Designing a minibinder against a HicB family protein

The starting design is a helical minibinder of 85 residues, modelled with its second and third helices lying against the target, a predicted nuclease of the RNase H fold, HicB family, from Ruminococcus. Binding outcomes here, like the structures, come from prediction rather than measurement.

Target sequence: MAKYAYPAIFKAEKSGYSVSFPDISGCFTQGDTLEEAKDNSKDALCLMLYDIEEKGEAIPEVSKLKEIQAKCKDIACIINCDTSEYRSHFKKLGLH

Starting binder sequence: NEEEEKEVKEEAEEMLEEAEEAIEEAEEKGIEDEDVNKLVKQLKRAMRLLKKFMKEGASNEVILQAIKTLRVIIRYLRRLIAANQ

Here is the predicted structure of the unmutated complex.
């Protein structure tokens, strides 16, 4: 069970925000508002990190928010996740 | 190159079909599990993004990463569907 924090980039679109995580390959989502995009990004981050944990792969290094923000004009902020909740959802798969 | 671009586009289309099949399976089986519903929503959002990237002519790297997003979601969605039978 682990707690994580990774920077996410929120790019404004015509009708919402697209979200990417520079340190987590394949971690994309979106939302119609910034608040929704932040909520969805927690779910996206948690699932990708859970998958990394299940495969026994190395946890990606975390970039500094300041360095990410310096490279783009988009909104960047830290997204927190705790994979323990996701483990509880998926542990019922292993009971059978 | 143009051959790589075609291969990536074909892979994206195949992954979108696979995603649609997984969603249809959850719906046909009438699964009302909250975790299944949450993954279906995540998958639909990821599908919208992949389609957007393809329409906008995003790089192969971006499209391949978006394909990975779908693949991971589908993996766990199908496992939860099976567990709910």
């Amino acid at each position: 069970m682990a707690k994580y924090a990774y920077p996410a980039i929120f790019k404004a679109e015509k009708s919402g925000y697209s979200v990417s995580f520079p340190d987590i390959s394949g971690c994309f989502t979106q939302g119609d508002t910034l608040e929704e995009a932040k909520d969805n990004s927690k779910d996206a981050l948690c699932l990708m990190l859970y998958d990394i944990e299940e495969k026994g792969e190395a946890i990606p290094e975390v970039s500094k928010l300041k360095e990410i923000q310096a490279k783009c004009k988009d909104i960047a902020c830290i997204i927190n996740c705790d994979t323990s909740e996701y483990r509880s959802h998926f542990k019922k798969l292993g009971l059978h | 190159n143009e051959e790589e671009e075609k291969e990536v586009k074909e892979e994206a289309e195949e992954m979108l079909e696979e995603a649609e099949e997984a969603i249809e399976e959850a719906e046909e089986k009438g699964i009302e599990d909250e975790d299944v519903n949450k993954l279906v929503k995540q998958l639909k959002r990821a599908m919208r993004l992949l389609k957007k990237f393809m329409k906008e002519g995003a790089s192969n790297e971006v499209i391949l990463q978006a394909i990975k997003t779908l693949r991971v979601i589908i993996r766990y969605l199908r496992r939860l569907i099976a567990a709910n039978q």

Binder helix 2 runs from the target's His89 toward the strand carrying Phe28, Thr29 and Gln30. Helix 3 passes the target's Gly26 loop and crosses the helices bearing Leu47, Asp51, Phe90 and Leu93. All mutations are in the binder, and the residues they contact are the target's. Each design is made from the working design, the best so far, and compared with it.

We begin with Gln42 to Asp, Ala66 to Gly, Lys68 to Leu and Arg79 to Tyr. The original residues touch target Asp43, Phe28, Gly26 and Leu93, respectively. The set is predicted to weaken binding greatly. The binder shifts to a different pose, with Asp42 hydrogen bonding to Ser25 and the Gly26 backbone, and Leu68 against Gln30. Gly66 and Tyr79 find no lasting partner, so lost packing may contribute.

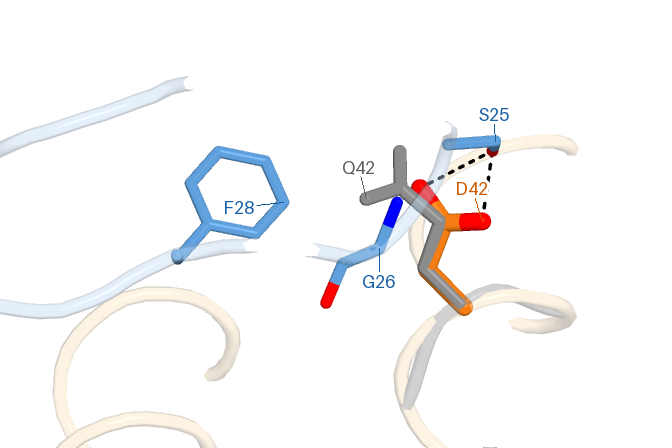
Gln42 to Asp with target Ser25, Gly26 and Phe28; close-ups show old side chains in gray, new ones in orange and target residues in blue. Throughout, dashed lines are the polar contacts of just the one model drawn; some don't hold up in repeat predictions, and the text doesn't count them.

The next design combines Val62 to Ser, Gln65 to Met, Ala66 to Glu and Val72 to Gln. In helix 3, Val62 grazes target Phe28, Gln65 and Ala66 rest on it, and Val72 meets Leu47, Met48 and Asp51. These mutations are predicted to destabilize the complex severely. No reliable pose emerges, perhaps because polar groups now face largely nonpolar surfaces.

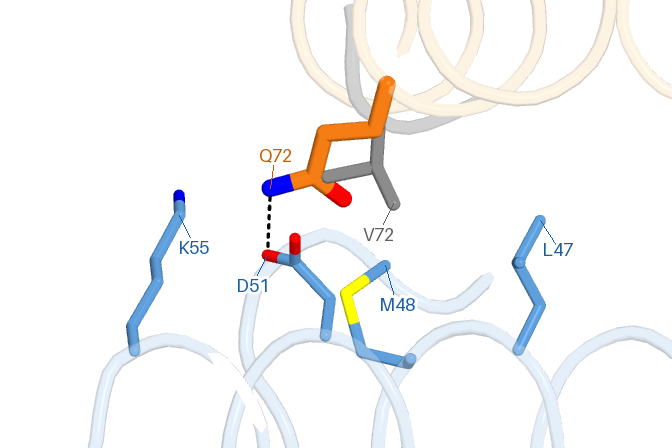
Val72 to Gln with target Leu47, Met48, Asp51 and Lys55.

Now take Arg48 to Gln, Leu49 to Phe, Arg75 to Ile and Leu80 to Phe. Arg48 touches target Gln30, Leu49 covers Phe28 and Thr29, Arg75 forms a salt bridge with Asp51, and Leu80 contacts Phe90 and Leu93. Binding is predicted to weaken sharply. Gln48 hydrogen bonds to Gln30 and both phenylalanines keep the leucines' partners, Phe80 adding His89, but Ile75 loses contact. The missing salt bridge or the added bulk could be responsible.

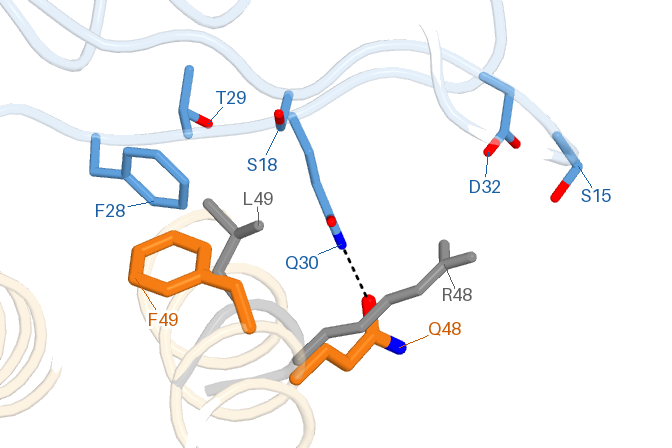
Leu49 to Phe and Arg48 to Gln with target Phe28, Thr29 and Gln30.

Consider Asp33 to Glu, Val62 to Ala, Gln65 to Asn and Tyr76 to Leu. Asp33, in a loop, pairs with target Lys92, while Val62 and Gln65 lie by Phe28. Tyr76 sits against Leu47, Tyr50 and Phe90 and hydrogen bonds to Asp51. The combination is predicted to destabilize the complex greatly, and its placement is uncertain. Leucine lacks tyrosine's ring and hydroxyl, one plausible cause among several.

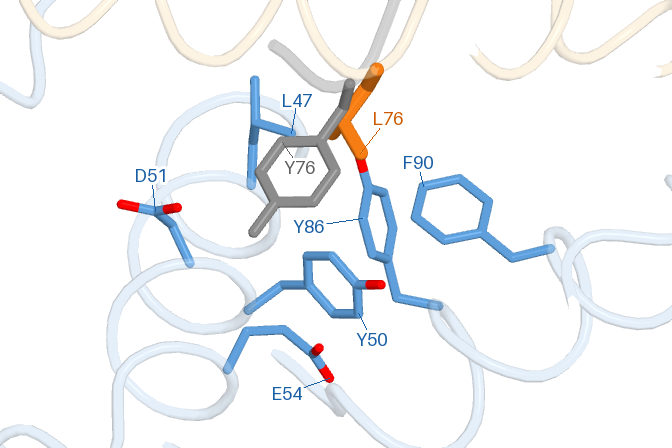
Tyr76 to Leu with target Leu47, Tyr50, Asp51 and Phe90.

Tyr76 to Leu returns alongside Phe53 to Tyr, Gln65 to Leu and Arg79 to Phe, which replace contacts with target Phe28 (Phe53 and Gln65) and Leu93 (Arg79). This design is predicted to weaken binding severely and has no dependable pose. The shared mutation casts suspicion on position 76 without isolating it.

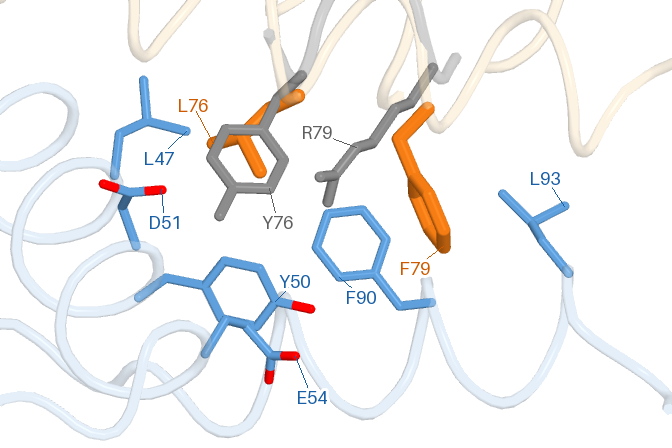
Tyr76 to Leu and Arg79 to Phe with target Leu47, Asp51, Phe90 and Leu93.

Next come Lys38 to Met, Gln42 to Lys, Thr69 to Leu and Leu80 to Trp. Lys38 brushes target Asp43 and Gln42 rests on it, Thr69 hydrogen bonds to the Gly26 backbone, and Leu80 meets Phe90 and Leu93. Together they are predicted to destabilize the complex markedly. Lys42 bonds to Tyr86 and Trp80 reaches His89, but Leu69 trades its hydrogen bond for contact with Phe28, which binder Ala66 leaves. The larger side chains may disturb the fit.

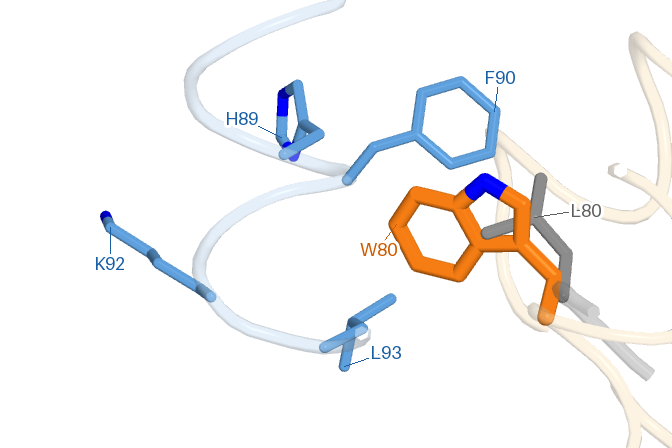
Leu80 to Trp with target His89, Phe90 and Leu93.

Val72 to Tyr alone changes the residue nestled against target Leu47, Met48 and Asp51. It is predicted to weaken binding greatly, with no trustworthy pose. The likely reason is that a long side chain does not fit where compact valine does.

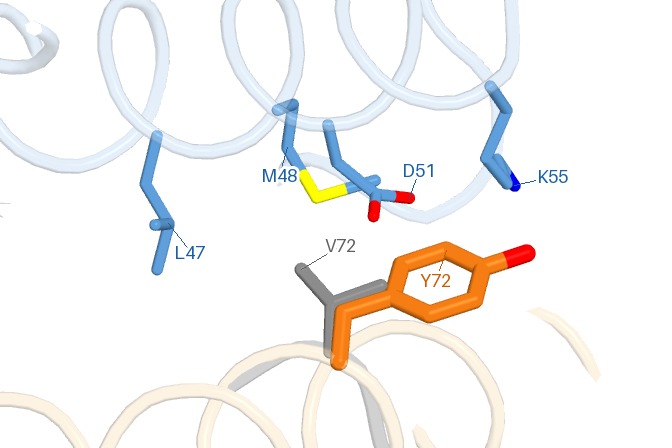
Val72 to Tyr with target Leu47, Met48 and Asp51.

Asp35 to Ser alters a helix 2 residue that hydrogen bonds to target His89 and forms a salt bridge with Lys92. Predicted binding is essentially unchanged, and the working design stays. Serine keeps the His89 bond, and binder Leu80 picks up Leu95. The salt bridge appears dispensable.

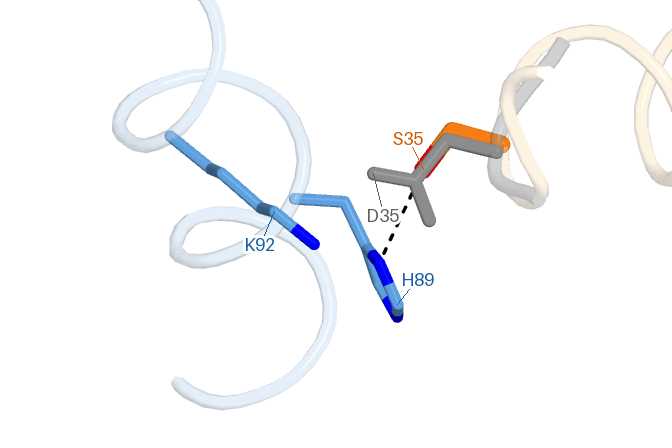
Asp35 to Ser with target His89 and Lys92.

Another design joins Lys38 to Leu, Leu39 to Ile, Leu49 to Tyr and Arg79 to Val. Lys38 lightly touches target Asp43, and Leu39 skims Leu47 and Phe90. Leu49 lies on Phe28 and Thr29, and Arg79 on Leu93. The complex is predicted to be strongly destabilized, and the binder cannot be placed reliably. As with phenylalanine earlier, a ring at position 49 may crowd the strand.

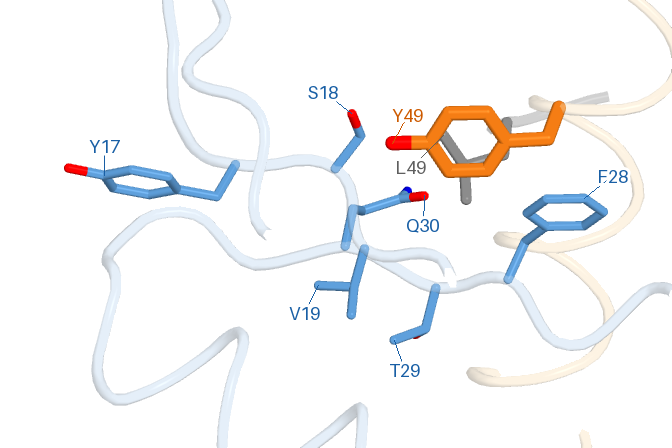
Leu49 to Tyr with target Phe28, Thr29 and Gln30.

Gln65 to Asn, now on its own, shortens a side chain lying on target Phe28. This is predicted to weaken binding. Asn65 still touches Phe28 and bonds to Ser25, and binder Arg45 bonds to Asn40, but binder Ala66 loses Phe28. The new hydrogen bonds apparently do not repay poorer coverage of the ring.

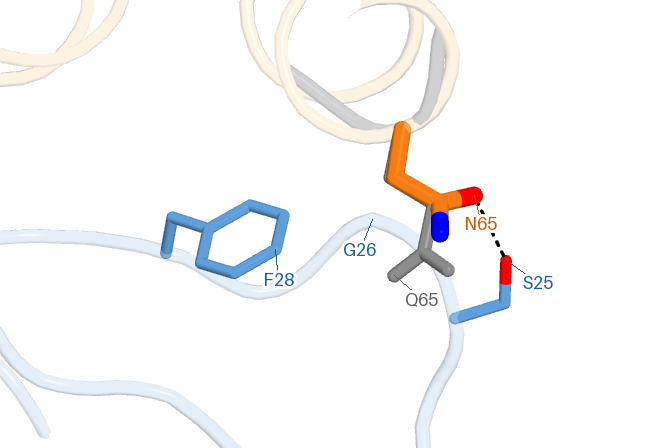
Gln65 to Asn with target Ser25, Gly26 and Phe28.

Now consider Asp35 to Glu, Ala66 to Pro, Arg79 to Phe and Ala83 to Gly. Asp35 engages target His89 and Lys92, Ala66 touches Phe28, Arg79 rests on Leu93, and Ala83 just reaches it. The group is predicted to destabilize the complex substantially. Phe79 spreads over Leu93, Gly94 and Leu95, but Glu35 approaches the like-charged Glu85, and both Pro66 and binder Phe53 leave Phe28. Charge repulsion and a proline-distorted helix are both possible causes.

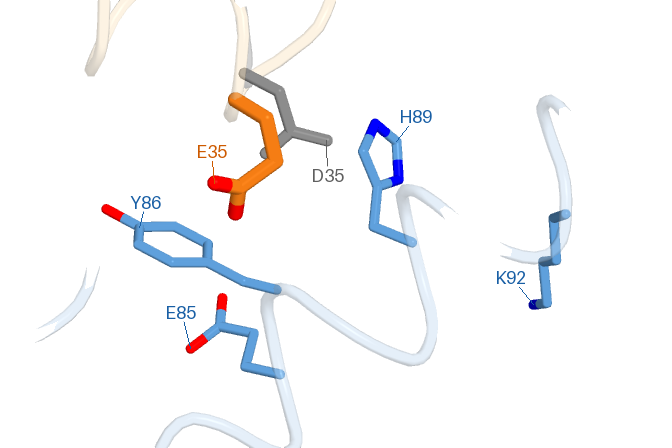
Asp35 to Glu with target Glu85, Tyr86, His89 and Lys92.

Gln65 to Tyr, Ala66 to Met, Val72 to Arg and Tyr76 to Glu all fall in helix 3. The first pair originally touches target Phe28, and the second pair Leu47 and Asp51. They are predicted to weaken binding drastically. The pose changes, with Arg72 and Glu76 bonding to Thr29 and Tyr65 meeting His89 and Phe90. The Leu47 surface probably accommodates these long, charged side chains poorly.

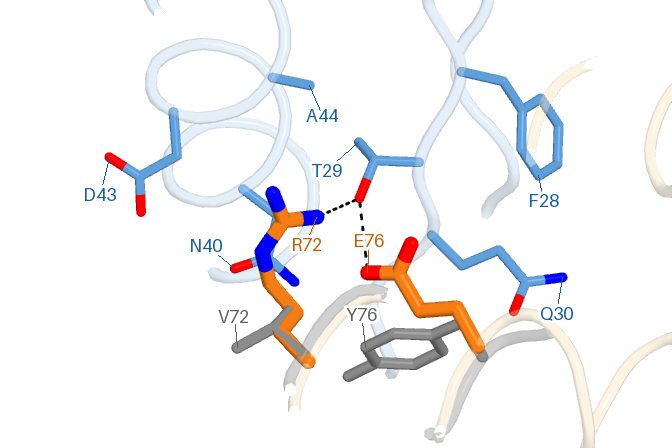
Tyr76 to Glu and Val72 to Arg with target Phe28, Thr29 and Gln30.

The following design carries Gln42 to His, Thr69 to Gly, Arg75 to His and Tyr76 to Asp. Gln42 touches target Asp43, Thr69 bonds to Gly26, Arg75 pairs with Asp51, and Tyr76 spans Leu47, Tyr50, Asp51 and Phe90. The complex is predicted to be destabilized. His42 moves to Ala44 and Asp76 keeps Leu47 and Phe90, but the bonds to Gly26 and Asp51 disappear, a likely cost. The contacts do not explain why this design suffers less than others lacking Tyr76.

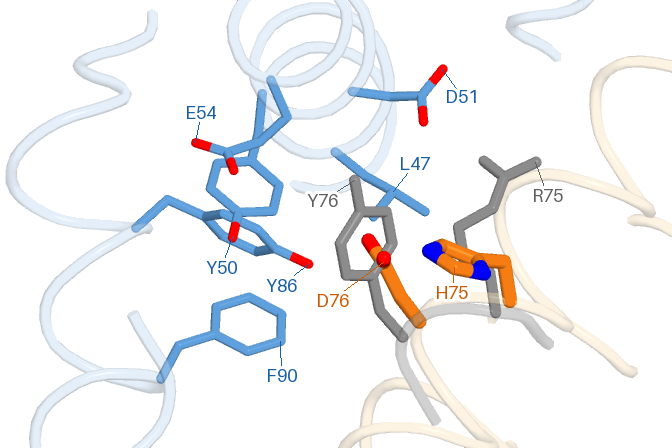
Tyr76 to Asp and Arg75 to His with target Leu47, Tyr50, Asp51 and Phe90.

Take Asp33 to Glu, Arg45 to Phe, Gln65 to Glu and Arg79 to Tyr. Asp33 pairs with target Lys92, Arg45 lies across Gln30 and Asn40, Gln65 touches Phe28, and Arg79 touches Leu93. Binding is predicted to weaken greatly. Phe45 and Glu65 retain their partners, but Glu33 and Tyr79 disengage, and binder Phe53 leaves Phe28. Losses at both ends of the interface may add up.

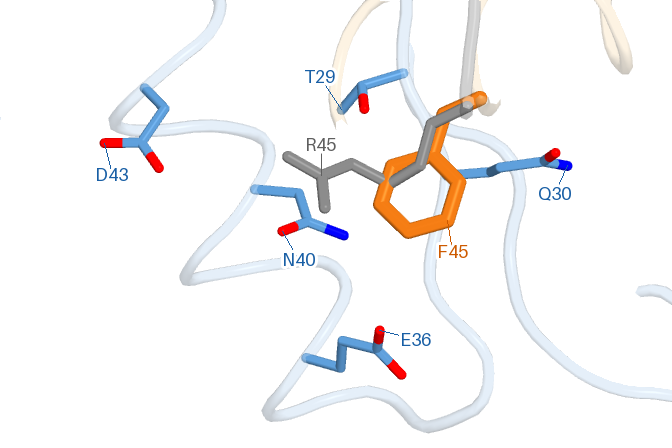
Arg45 to Phe with target Gln30, Glu36, Asn40 and Asp43.

Arg45 to Tyr changes only the helix 2 residue over target Gln30 and Asn40. It is predicted to destabilize the complex. Tyrosine keeps both partners and adds a hydrogen bond to Glu36, so contacts alone do not explain the result. Arginine's positive charge may suit the nearby Glu36 and Asp43.

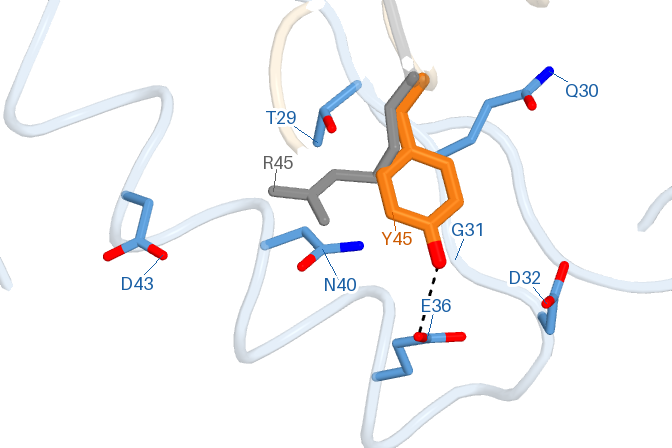
Arg45 to Tyr with target Gln30, Glu36, Asn40 and Asp43.

Ala66 to Ser adds a hydroxyl to a residue touching target Phe28. It is predicted to leave binding about the same and is not carried forward. Serine holds the contact, presumably because it is nearly as small.

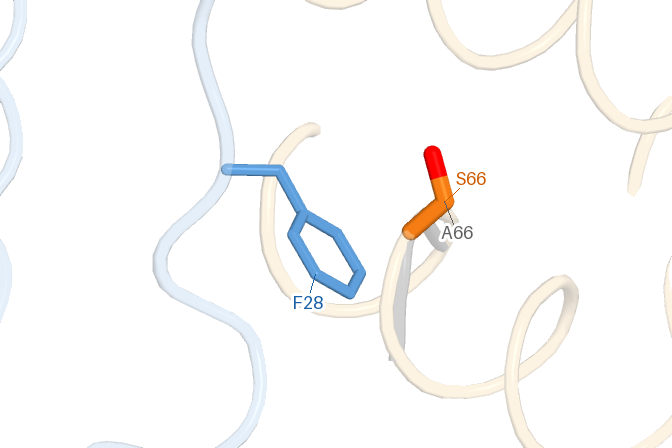
Ala66 to Ser with target Phe28.

Arg45 to Met revisits the contact with target Gln30 and Asn40. This mutation is predicted to weaken binding sharply. Methionine keeps Gln30, with a hydrogen bond involving backbone, but loses Asn40. Every replacement tried here removes the positive charge, and methionine also lacks tyrosine's polar tip, which may explain its larger penalty.

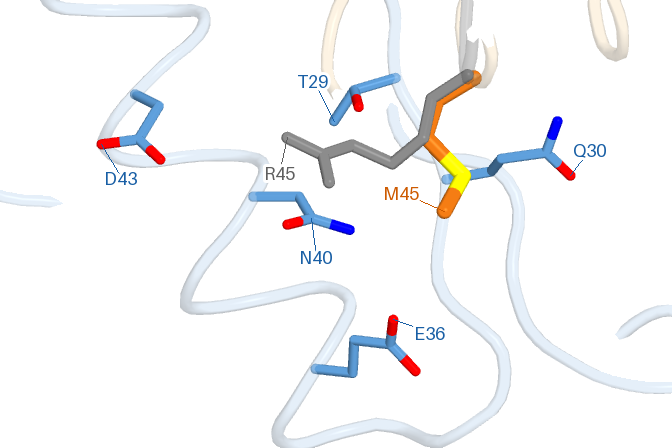
Arg45 to Met with target Gln30, Glu36, Asn40 and Asp43.

Asp35 to Tyr replaces the residue engaging target His89 and Lys92. It is predicted to strengthen binding and becomes the working design. Tyr35 lies against Tyr86 and His89, while binder Asp33 takes up a hydrogen bond to His89 and binder Leu39 settles on Leu47. Binder Leu80 loses Leu93. A broad, neutral ring probably covers this patch better than serine, without bringing charge near Glu85 as glutamate does.

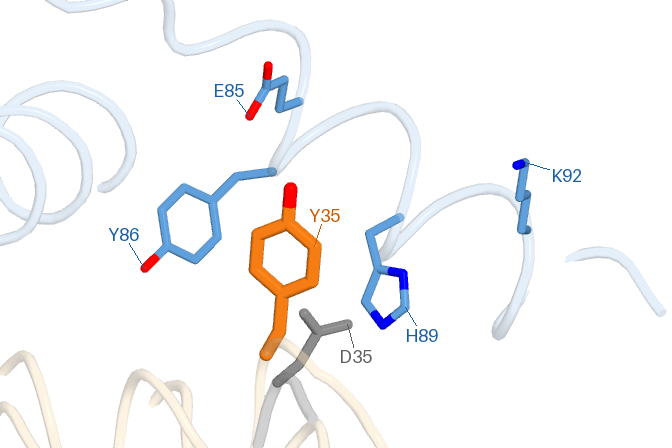
Asp35 to Tyr with target Glu85, Tyr86, His89 and Lys92.

On this background come Glu10 to Lys, Val62 to Ile, Ile73 to Thr and Arg79 to Leu. Glu10, in helix 1, has no lasting target contact, and neither now does Arg79. Val62 grazes target Phe28, and Ile73 rests on Leu47. The set is predicted to stabilize the complex and is carried forward. Lys10 makes no steady contact, Ile62 and Thr73 keep their partners, and Leu79 skims Phe90 and Leu95. Elsewhere in the binder, Lys38 closes on Asp43, Gln42 bonds to Thr29 and the Phe28 backbone, and Arg75 loses its salt bridge. Better seating of helix 2 may explain the gain, but no single mutation can take the credit.

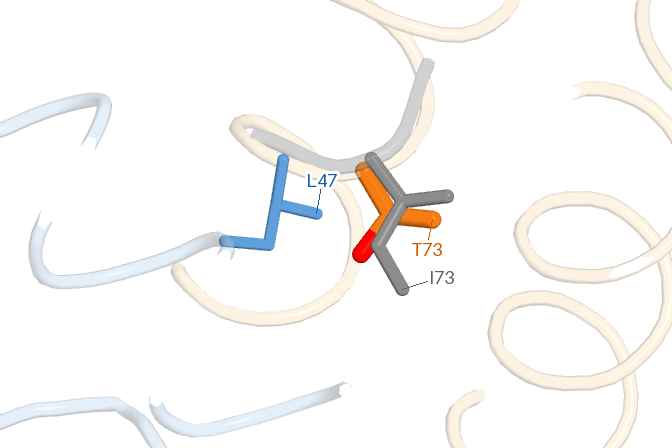
Ile73 to Thr with target Leu47.

This design is the best overall, with a confidently modelled interface and stronger predicted binding than the start. It carries Lys10, Tyr35, Ile62, Thr73 and Leu79.

Final binder sequence: NEEEEKEVKKEAEEMLEEAEEAIEEAEEKGIEDEYVNKLVKQLKRAMRLLKKFMKEGASNEIILQAIKTLRVTIRYLRLLIAANQ

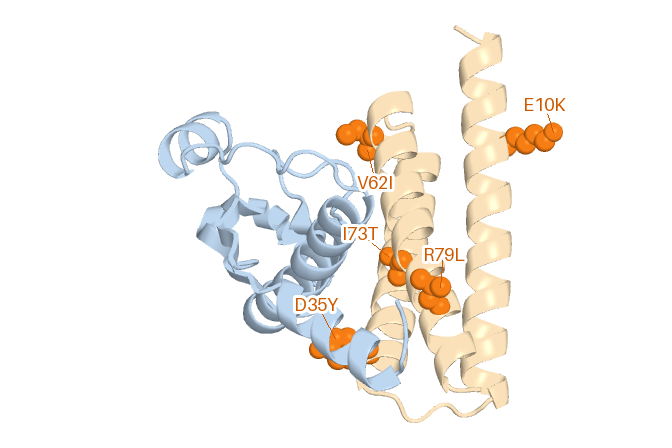
The whole final complex, with the target in pale blue, the binder in pale orange and side chains that differ from the start as orange spheres.

The predictions favor a binder that covers the target's nonpolar patches with side chains of matching size. Around target Leu47, they favor compact Val72 and aromatic Tyr76, whose hydroxyl reaches Asp51, with Leu80 on nearby Phe90. Around target Phe28, they favor keeping Leu49, Phe53, Gln65 and a small residue at 66, while Thr69 bonds to the Gly26 backbone. Target Gln30 and Asn40 are best served by the binder's positively charged Arg45, and target Tyr86 and His89 by an aromatic ring at 35. Single mutations support the choices at binder positions 35, 45, 65, 66 and 72; the others rest on contacts and grouped mutations.

The predictions argue against bulk at binder position 72, neutral replacements at 45 and shortening Gln65, and less directly against rings at 49 or losing Tyr76. An added hydrogen bond did not offset the predicted losses at 45 or 65, so judge each mutation by what it gives up as well as what it gains.